Interviewer: What is the target, and where is the site?

Designer: It is a bacterial GIY-YIG domain-containing protein. The site combines strands, helices and loops, with exposed aromatic side chains among charged ones. All structures and outcomes here come from computer prediction, not measurement.

Interviewer: The target sequence is MTAPAVKRPWYVYILACSDTTFYVGITPDLVEREKKHNTGKASYYTRVRLPVKMVYAEAQPDHSSARKREMELKRWRRDRKAALVASACNLLRA

The starting binder, a 69-residue minibinder, is QVTIEDLIEKYGIDGAEEFEDLFEEYRLSRRERLYLLRRMRRIAERNDPDEAYARMERLFEEFIRRRNQ

Backbone model:
């Protein structure tokens, strides 16, 4: 496959929503995406549960890898996601 | 005309905003973006949101593969 014009890692992230639920997503730019969620223009789920705060991030080598991980995390119950947020895997804990 | 906001708002495709990042990453022209968005709308109309997102990803990847020959 030919390379994209810009190649960069994608991140899998978790937002803590105002109703204490978690939203799982992926992005190449964590700061931009958190801001966009808080404008209400990134997702219907988060728009009605503002404000949101990014509480977890992990890096993946590309979009496909990030998407597979996102799908896995979306199947997890809340308490398992909360454990991941507290874990050493979380880039935001450094 | 079809937009990423339409996919999110009208069809409930959470995460479709990542395609804006991908469109920019590959510097797709307006014509290329419209081509993809029209097909993504068709996918969204025919599939559950999660399956629709997965199909949109495959569509995008196939498009890029052919574009970069």
């Amino acid at each position: 496959m030919t390379a994209p014009a810009v190649k960069r890692p994608w991140y899998v992230y978790i937002l803590a929503c105002s109703d204490t639920t978690f939203y799982v997503g992926i992005t190449p730019d964590l700061v931009e995406r958190e801001k966009k969620h808080n404008t209400g223009k990134a997702s219907y789920y988060t728009r009605v549960r503002l404000p949101v705060k990014m509480v977890y991030a992990e890096a993946q080598p590309d979009h496909s890898s990030a998407r597979k991980r996102e799908m896995e995390l979306k199947r997890w119950r809340r308490d398992r996601k909360a454990a991941l947020v507290a874990s050493a895997c979380n880039l935001l804990r450094a | 005309q079809v937009t990423i906001e339409d996919l999110i708002e009208k069809y409930g495709i959470d995460g479709a905003e990542e395609f804006e990042d991908l469109f920019e990453e590959y510097r797709l022209s307006r014509r290329e973006r419209l081509y993809l968005l029209r097909r993504m709308r068709r996918i969204a109309e025919r599939n559950d949101p999660d399956e629709a997102y997965a199909r949109m990803e495959r569509l995008f990847e196939e498009f890029i593969r052919r574009r970069n020959q």

In the first round, is Y26L+R27L predicted to enhance affinity, reduce it or leave it alone?

Designer: Reduce it. Binder Tyr26 and Arg27 rest against target Pro4 and Ala5, and with two leucines the model cannot place the binder reliably. The shorter side chains may not reach that terminal stretch.

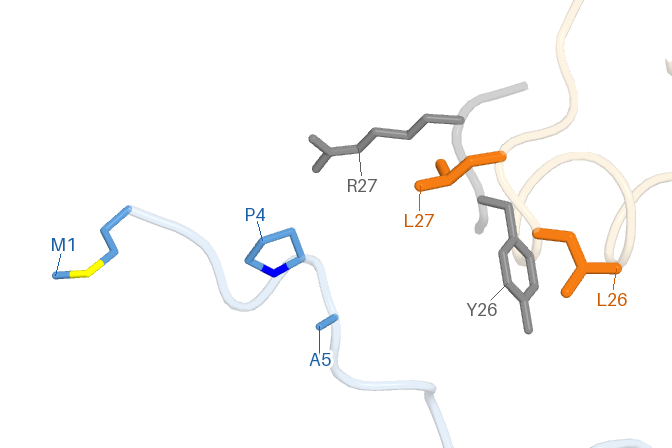
Y26L+R27L near target Met1, Pro4 and Ala5, with old side chains gray, new ones orange and target residues blue. These views use one predicted model apiece and draw its polar contacts as dashes; the text follows the consensus of the predictions, so the two can differ.

Interviewer: How does D21E+E25R fare against the parent sequence, our best so far?

Designer: Worse, by prediction. Binder Asp21 and Glu25 form salt bridges with target Arg33 and Arg8, respectively. The variant's placement is uncertain, plausibly because one arginine now faces another.

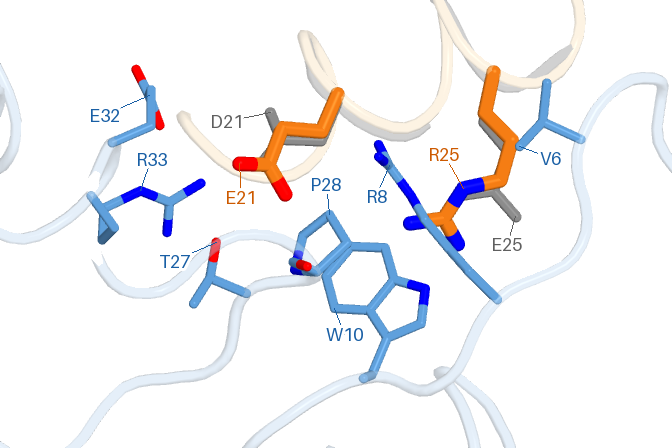
D21E+E25R overlaid on the parent's pose, near target Arg8, Glu32 and Arg33.

Interviewer: Would A16L+E18Q strengthen the grip?

Designer: Yes, in the model, and both changes carry forward. Binder Glu18 lies against target Trp10 and Ile26, close to the like charge of Glu70. Neutral Gln18 keeps the Ile26 contact and hydrogen-bonds to target His63. Binder Gly15 also gains a backbone hydrogen bond to target Tyr23. Position 16 makes no lasting contact either way, so relieved repulsion is a likely explanation, though the changes aren't separated.

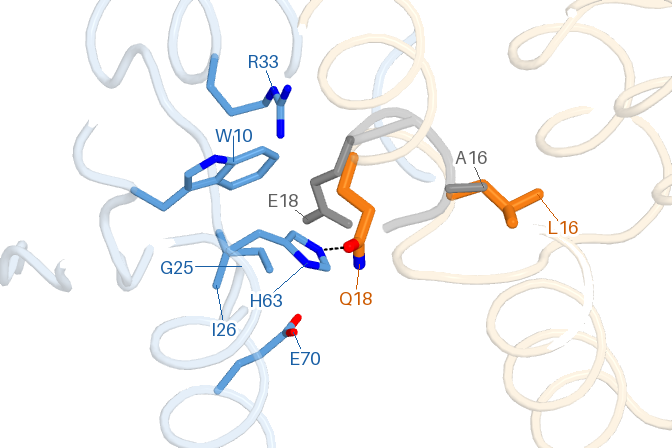
A16L+E18Q with target Trp10, Ile26, His63 and Glu70.

Interviewer: How would you classify E20G+D21S?

Designer: Strongly affinity-reducing in the prediction, with no dependable placement. It removes the binder acids that pair with target Lys36 and Arg33, and glycine may also loosen the binder's second helix.

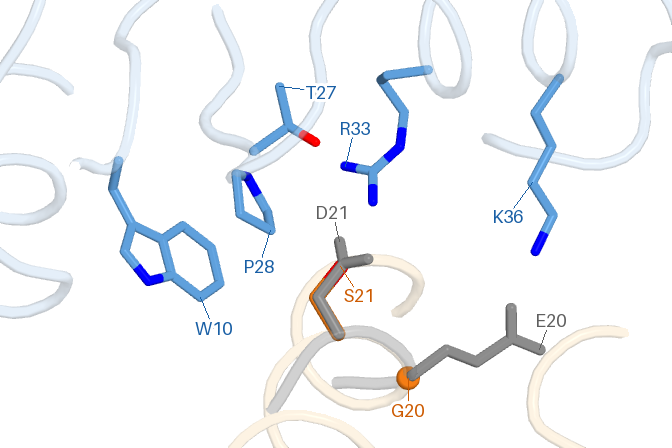
E20G+D21S overlaid on the parent's pose, near target Arg33 and Lys36.

Interviewer: How does D14F+E17V compare with the parent sequence?

Designer: Its predicted binding is far worse. Binder Asp14 hydrogen-bonds to target Ser43 and the Tyr45 backbone, and binder Glu17 to target Tyr23. Hydrophobic side chains cannot supply those bonds, which may be why no clear complex emerges.

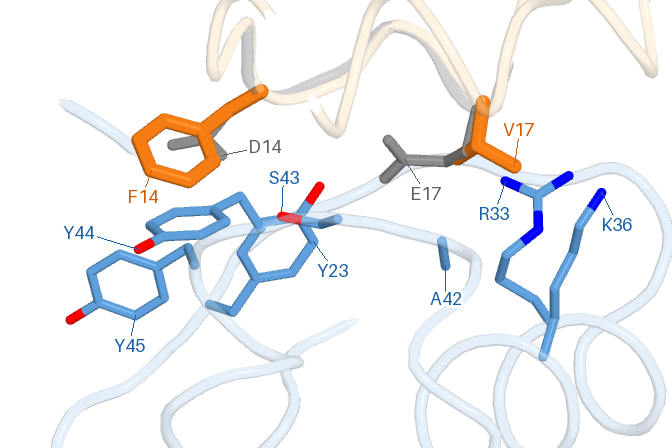
D14F+E17V beside target Tyr23, Ser43 and Tyr45.

Interviewer: Would E25N tighten binding?

Designer: No, the modelled grip weakens sharply. Binder Glu25 forms a salt bridge with target Arg8 and a hydrogen bond with Trp10. Asparagine is shorter and uncharged, and this change alone leaves the docking uncertain, suggesting that charge, reach or both matter here.

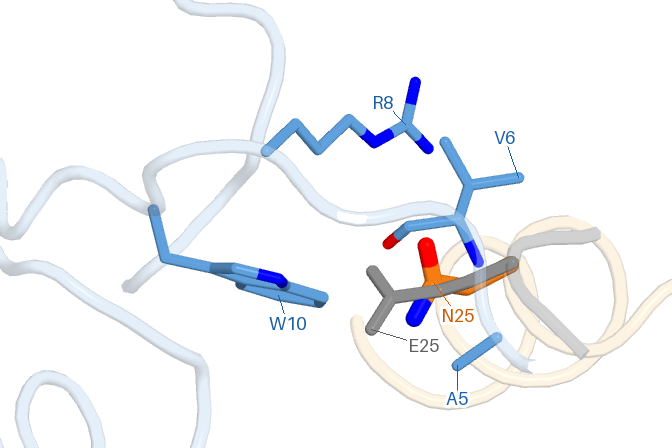
E25N near target Arg8 and Trp10.

Interviewer: Which way does D21N+E57D move affinity?

Designer: Steeply down, the prediction says, and the binder finds no settled position. Asn21 lacks the charge that pairs with target Arg33, while the shortened acid at binder position 57 may fall short of target Arg67. Either could be responsible.

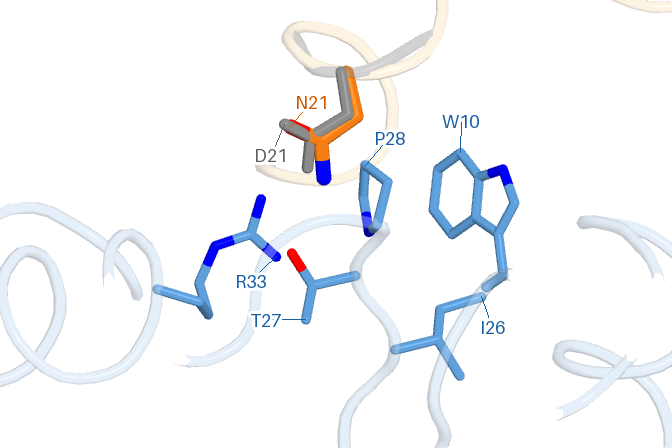
D21N overlaid on the parent's pose, near target Trp10, Pro28 and Arg33.

Interviewer: How does E17T+Q18L fare?

Designer: Much worse in the model, which is unsure of the pose. Threonine may be too short to keep binder Glu17's hydrogen bond to target Tyr23. Leucine could suit target Ile26, but cannot replace binder Gln18's bond to His63.

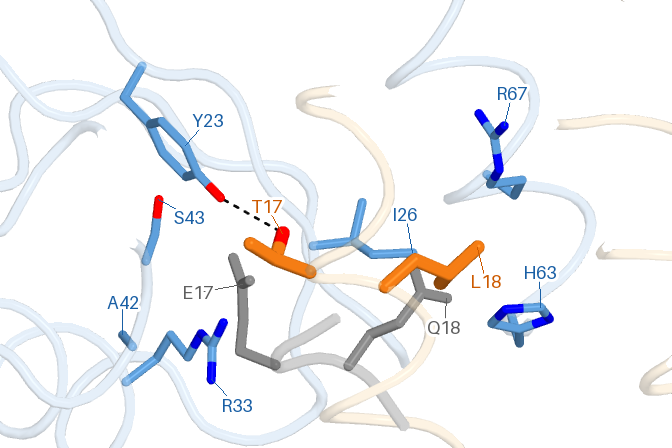
E17T+Q18L among target Tyr23, Ile26 and His63.

Interviewer: Would E9A+E17K give a firmer hold?

Designer: No, a far weaker one is expected, with no trustworthy arrangement. Alanine removes binder Glu9's salt bridge to target Arg47, and Lys17 brings a positive charge beside target Arg33, where repulsion seems likely.

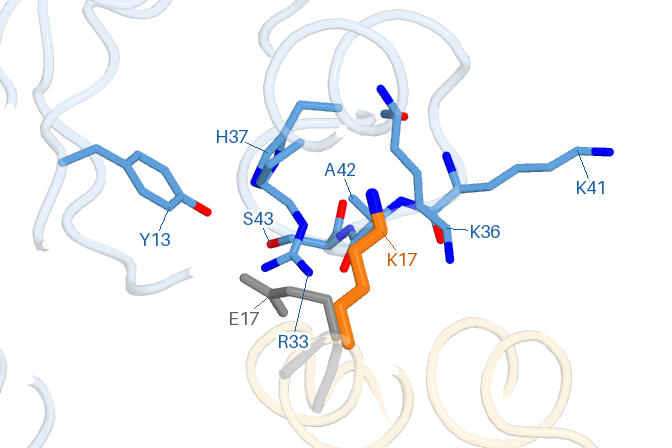
E17K overlaid on the parent's pose, near target Arg33, Lys36 and Ala42.

Interviewer: Where would you class G12P?

Designer: As affinity-enhancing in the prediction, so it joins the parent sequence. Gly12, in a binder loop, only grazes target Tyr44, whereas proline sits against the ring and probably stiffens the loop. Binder Glu9 trades its salt bridge with target Arg47 for a backbone hydrogen bond, and binder Gln18 gains a bond to target Glu70. Binder Asp14 loses its bonds to target Ser43 and Tyr45, so those appear dispensable.

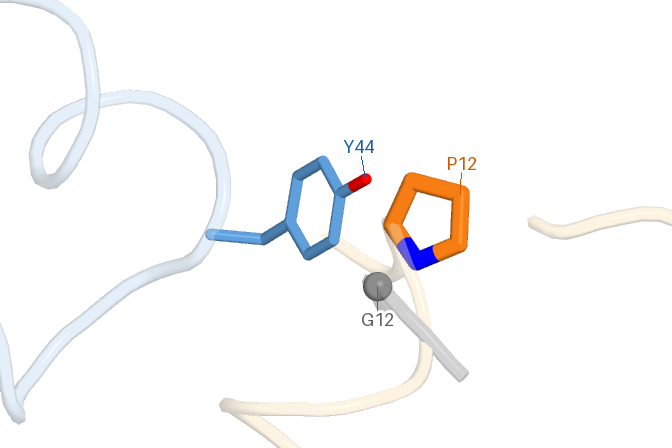
G12P beside target Tyr44.

Interviewer: How does L22Y measure up?

Designer: Far worse, by prediction. Binder Leu22 nestles against target Trp10 and His63. With tyrosine the placement becomes unreliable, suggesting too little room for the ring and its hydroxyl.

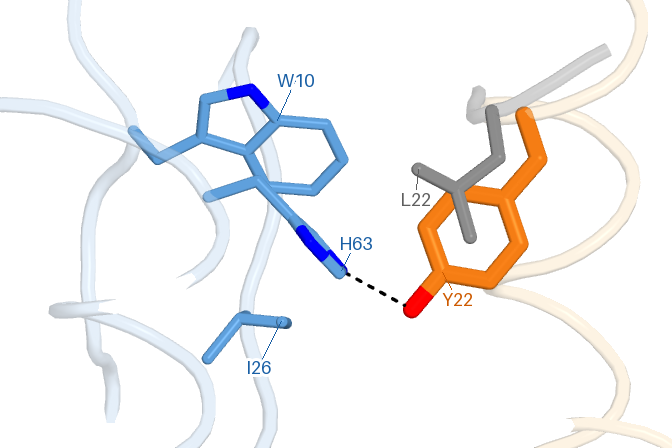
L22Y near target Trp10, Ile26 and His63.

Interviewer: Would E5D+L22Y strengthen the grip?

Designer: No, the computed grip is much weaker and the pose again unresolved. Binder Glu5 pairs with target Lys36 and touches Lys41. Aspartate has less reach, but L22Y does comparable damage alone, so we learn little about position 5.

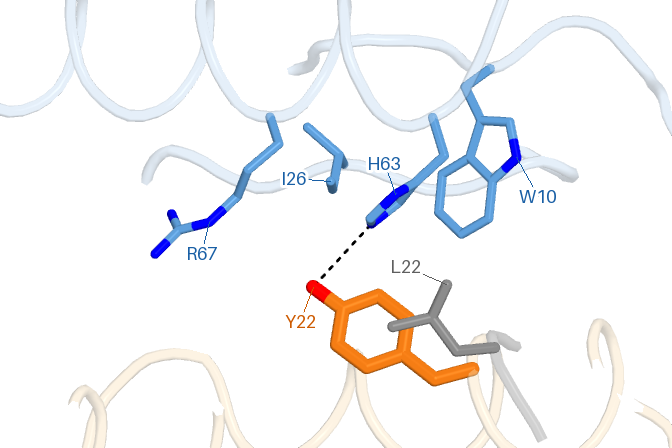
L22Y with target Trp10, Ile26, His63 and Arg67.

Interviewer: What is the verdict on Y11I+E17S?

Designer: A large predicted loss of affinity, without a convincing complex. Binder Tyr11 only brushes target Tyr44, while Glu17 engages target Tyr23, Arg33 and Ala42. Small serine is therefore the likelier cause, though that is an inference.

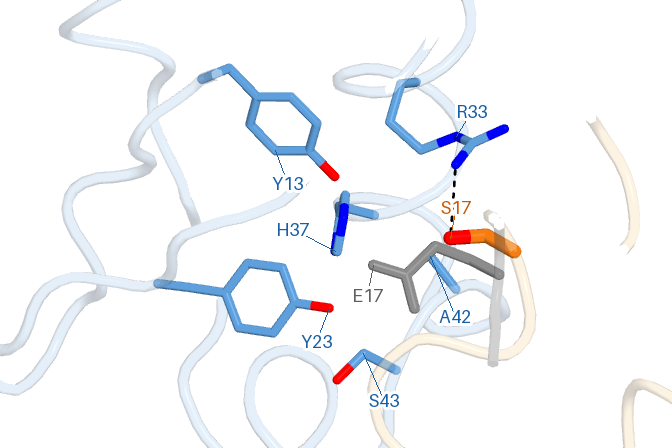
E17S near target Tyr23, Arg33 and Ala42.

Interviewer: How does D14E+L22F do against the parent sequence?

Designer: Much worse in the model. Binder Glu14 reaches target Ser43 and the Tyr45 backbone, which Asp14 no longer bonds to, and Phe22 keeps leucine's contacts with target Trp10 and His63. However, the bonds from binder Gly15 to target Tyr23 and from binder Gln18 to target His63 disappear. Either larger side chain may nudge the helix out of place.

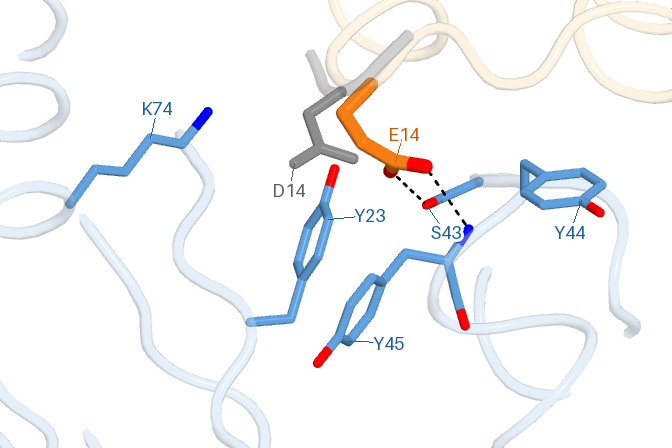
D14E beside target Tyr23, Ser43 and Tyr45.

Interviewer: Would P12M improve the hold?

Designer: No, the predicted hold weakens greatly. Methionine still lies against target Tyr44, but the contacts of binder Glu9, Asp14 and Gln18 revert to those seen with glycine. Proline's advantage may thus come from shaping the backbone more than from covering the ring.

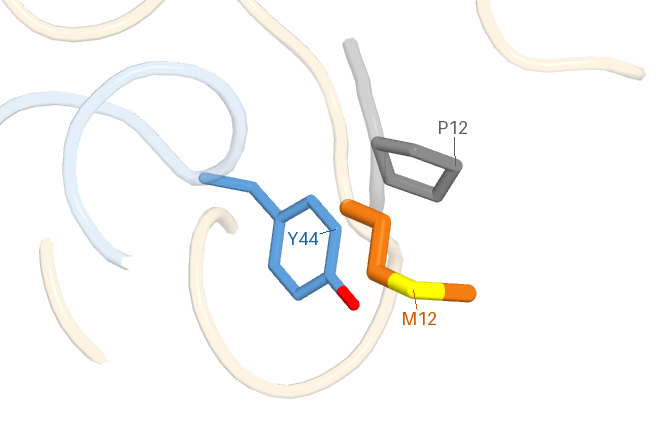
P12M beside target Tyr44.

Interviewer: How would you classify L34Q+Y53F?

Designer: Affinity-enhancing, as predicted, and both changes are kept. Binder Phe53 leans on target Arg67 just as tyrosine does, position 34 has no consistent target contact before or after, and binder Gln18 loses its bond to target Glu70. These contacts don't explain the gain, and neither change can be credited alone.

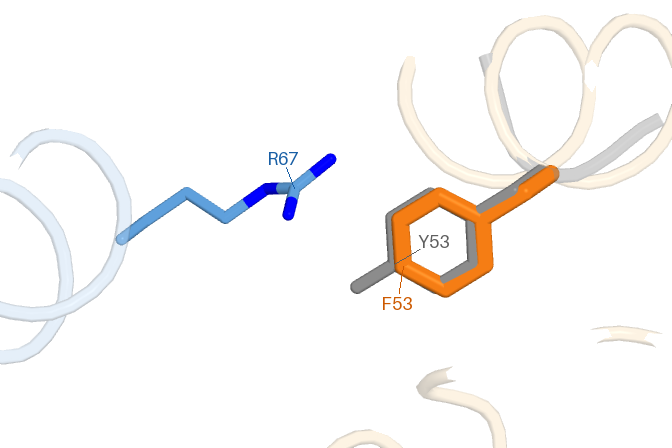
Y53F beside target Arg67.

Interviewer: How does Q18Y+D21I fare?

Designer: Far worse by prediction, with the docking in doubt. Tyrosine may crowd the space where binder Gln18 meets target Ile26 and His63. Isoleucine removes binder Asp21's repulsion with target Glu32, but also its salt bridge to Arg33.

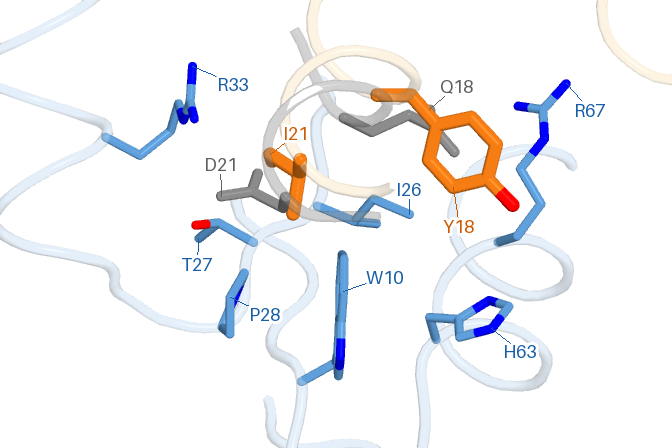
Q18Y+D21I among target Ile26, Arg33 and His63.

Interviewer: Would E5K+K10H strengthen binding?

Designer: No, modelled binding weakens greatly. Binder Lys5 loses glutamate's contacts with target Lys36 and Lys41, plausibly through repulsion, and His10 gives up lysine's faint touch on target Tyr44. A new backbone hydrogen bond between binder Glu25 and target Ala5 apparently doesn't compensate.

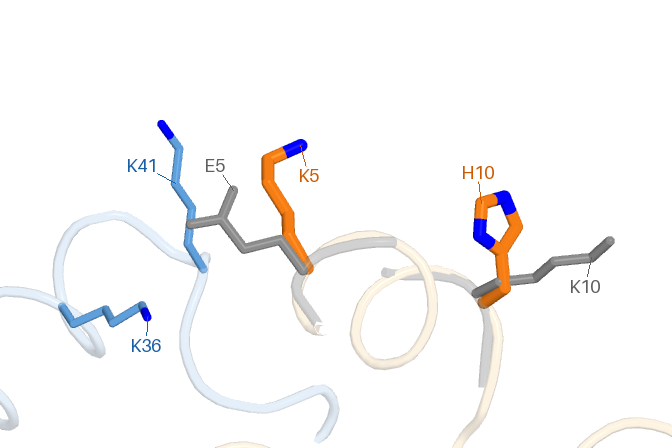
E5K+K10H with target Lys36 and Lys41.

Interviewer: Which design comes out best overall?

Designer: The one carrying G12P+A16L+E18Q+L34Q+Y53F. It is predicted to bind far better than the start, with a confidently modelled interface.

Its sequence is QVTIEDLIEKYPIDGLEQFEDLFEEYRLSRRERQYLLRRMRRIAERNDPDEAFARMERLFEEFIRRRNQ

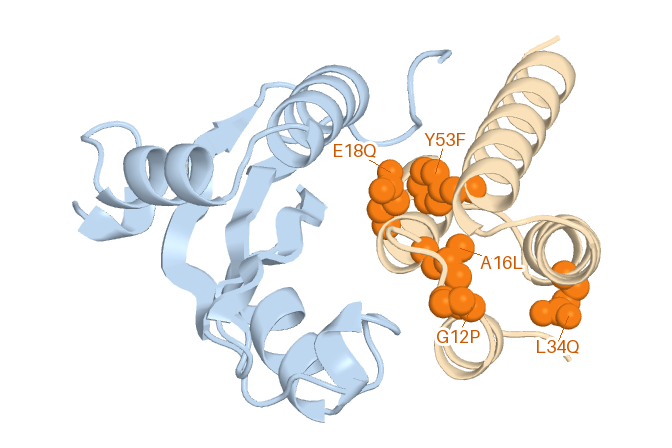
The final complex, with the target pale blue, the binder pale orange and side chains that differ from the start as orange spheres.

Interviewer: So what does this target want from a binder?

Designer: The predictions favor acids facing its positive charges: binder Glu25 at target Arg8, Asp21 at Arg33, Glu5 and Glu20 at Lys36, and Glu57 at Arg67. Binder Glu17 adds a hydrogen bond to target Tyr23. Of these positions, only 25 is changed alone, so its case is the clearest.

They also favor a neutral, polar glutamine at binder position 18, near target His63 and Glu70, leucine at 22 against target Trp10, and proline at 12 against target Tyr44. The best design has aromatic rings at 26 and 53, against target Pro4 and Arg67.

They disfavor neutralizing or reversing those acids, putting aromatic bulk at binder position 22, and replacing the loop proline with a flexible residue.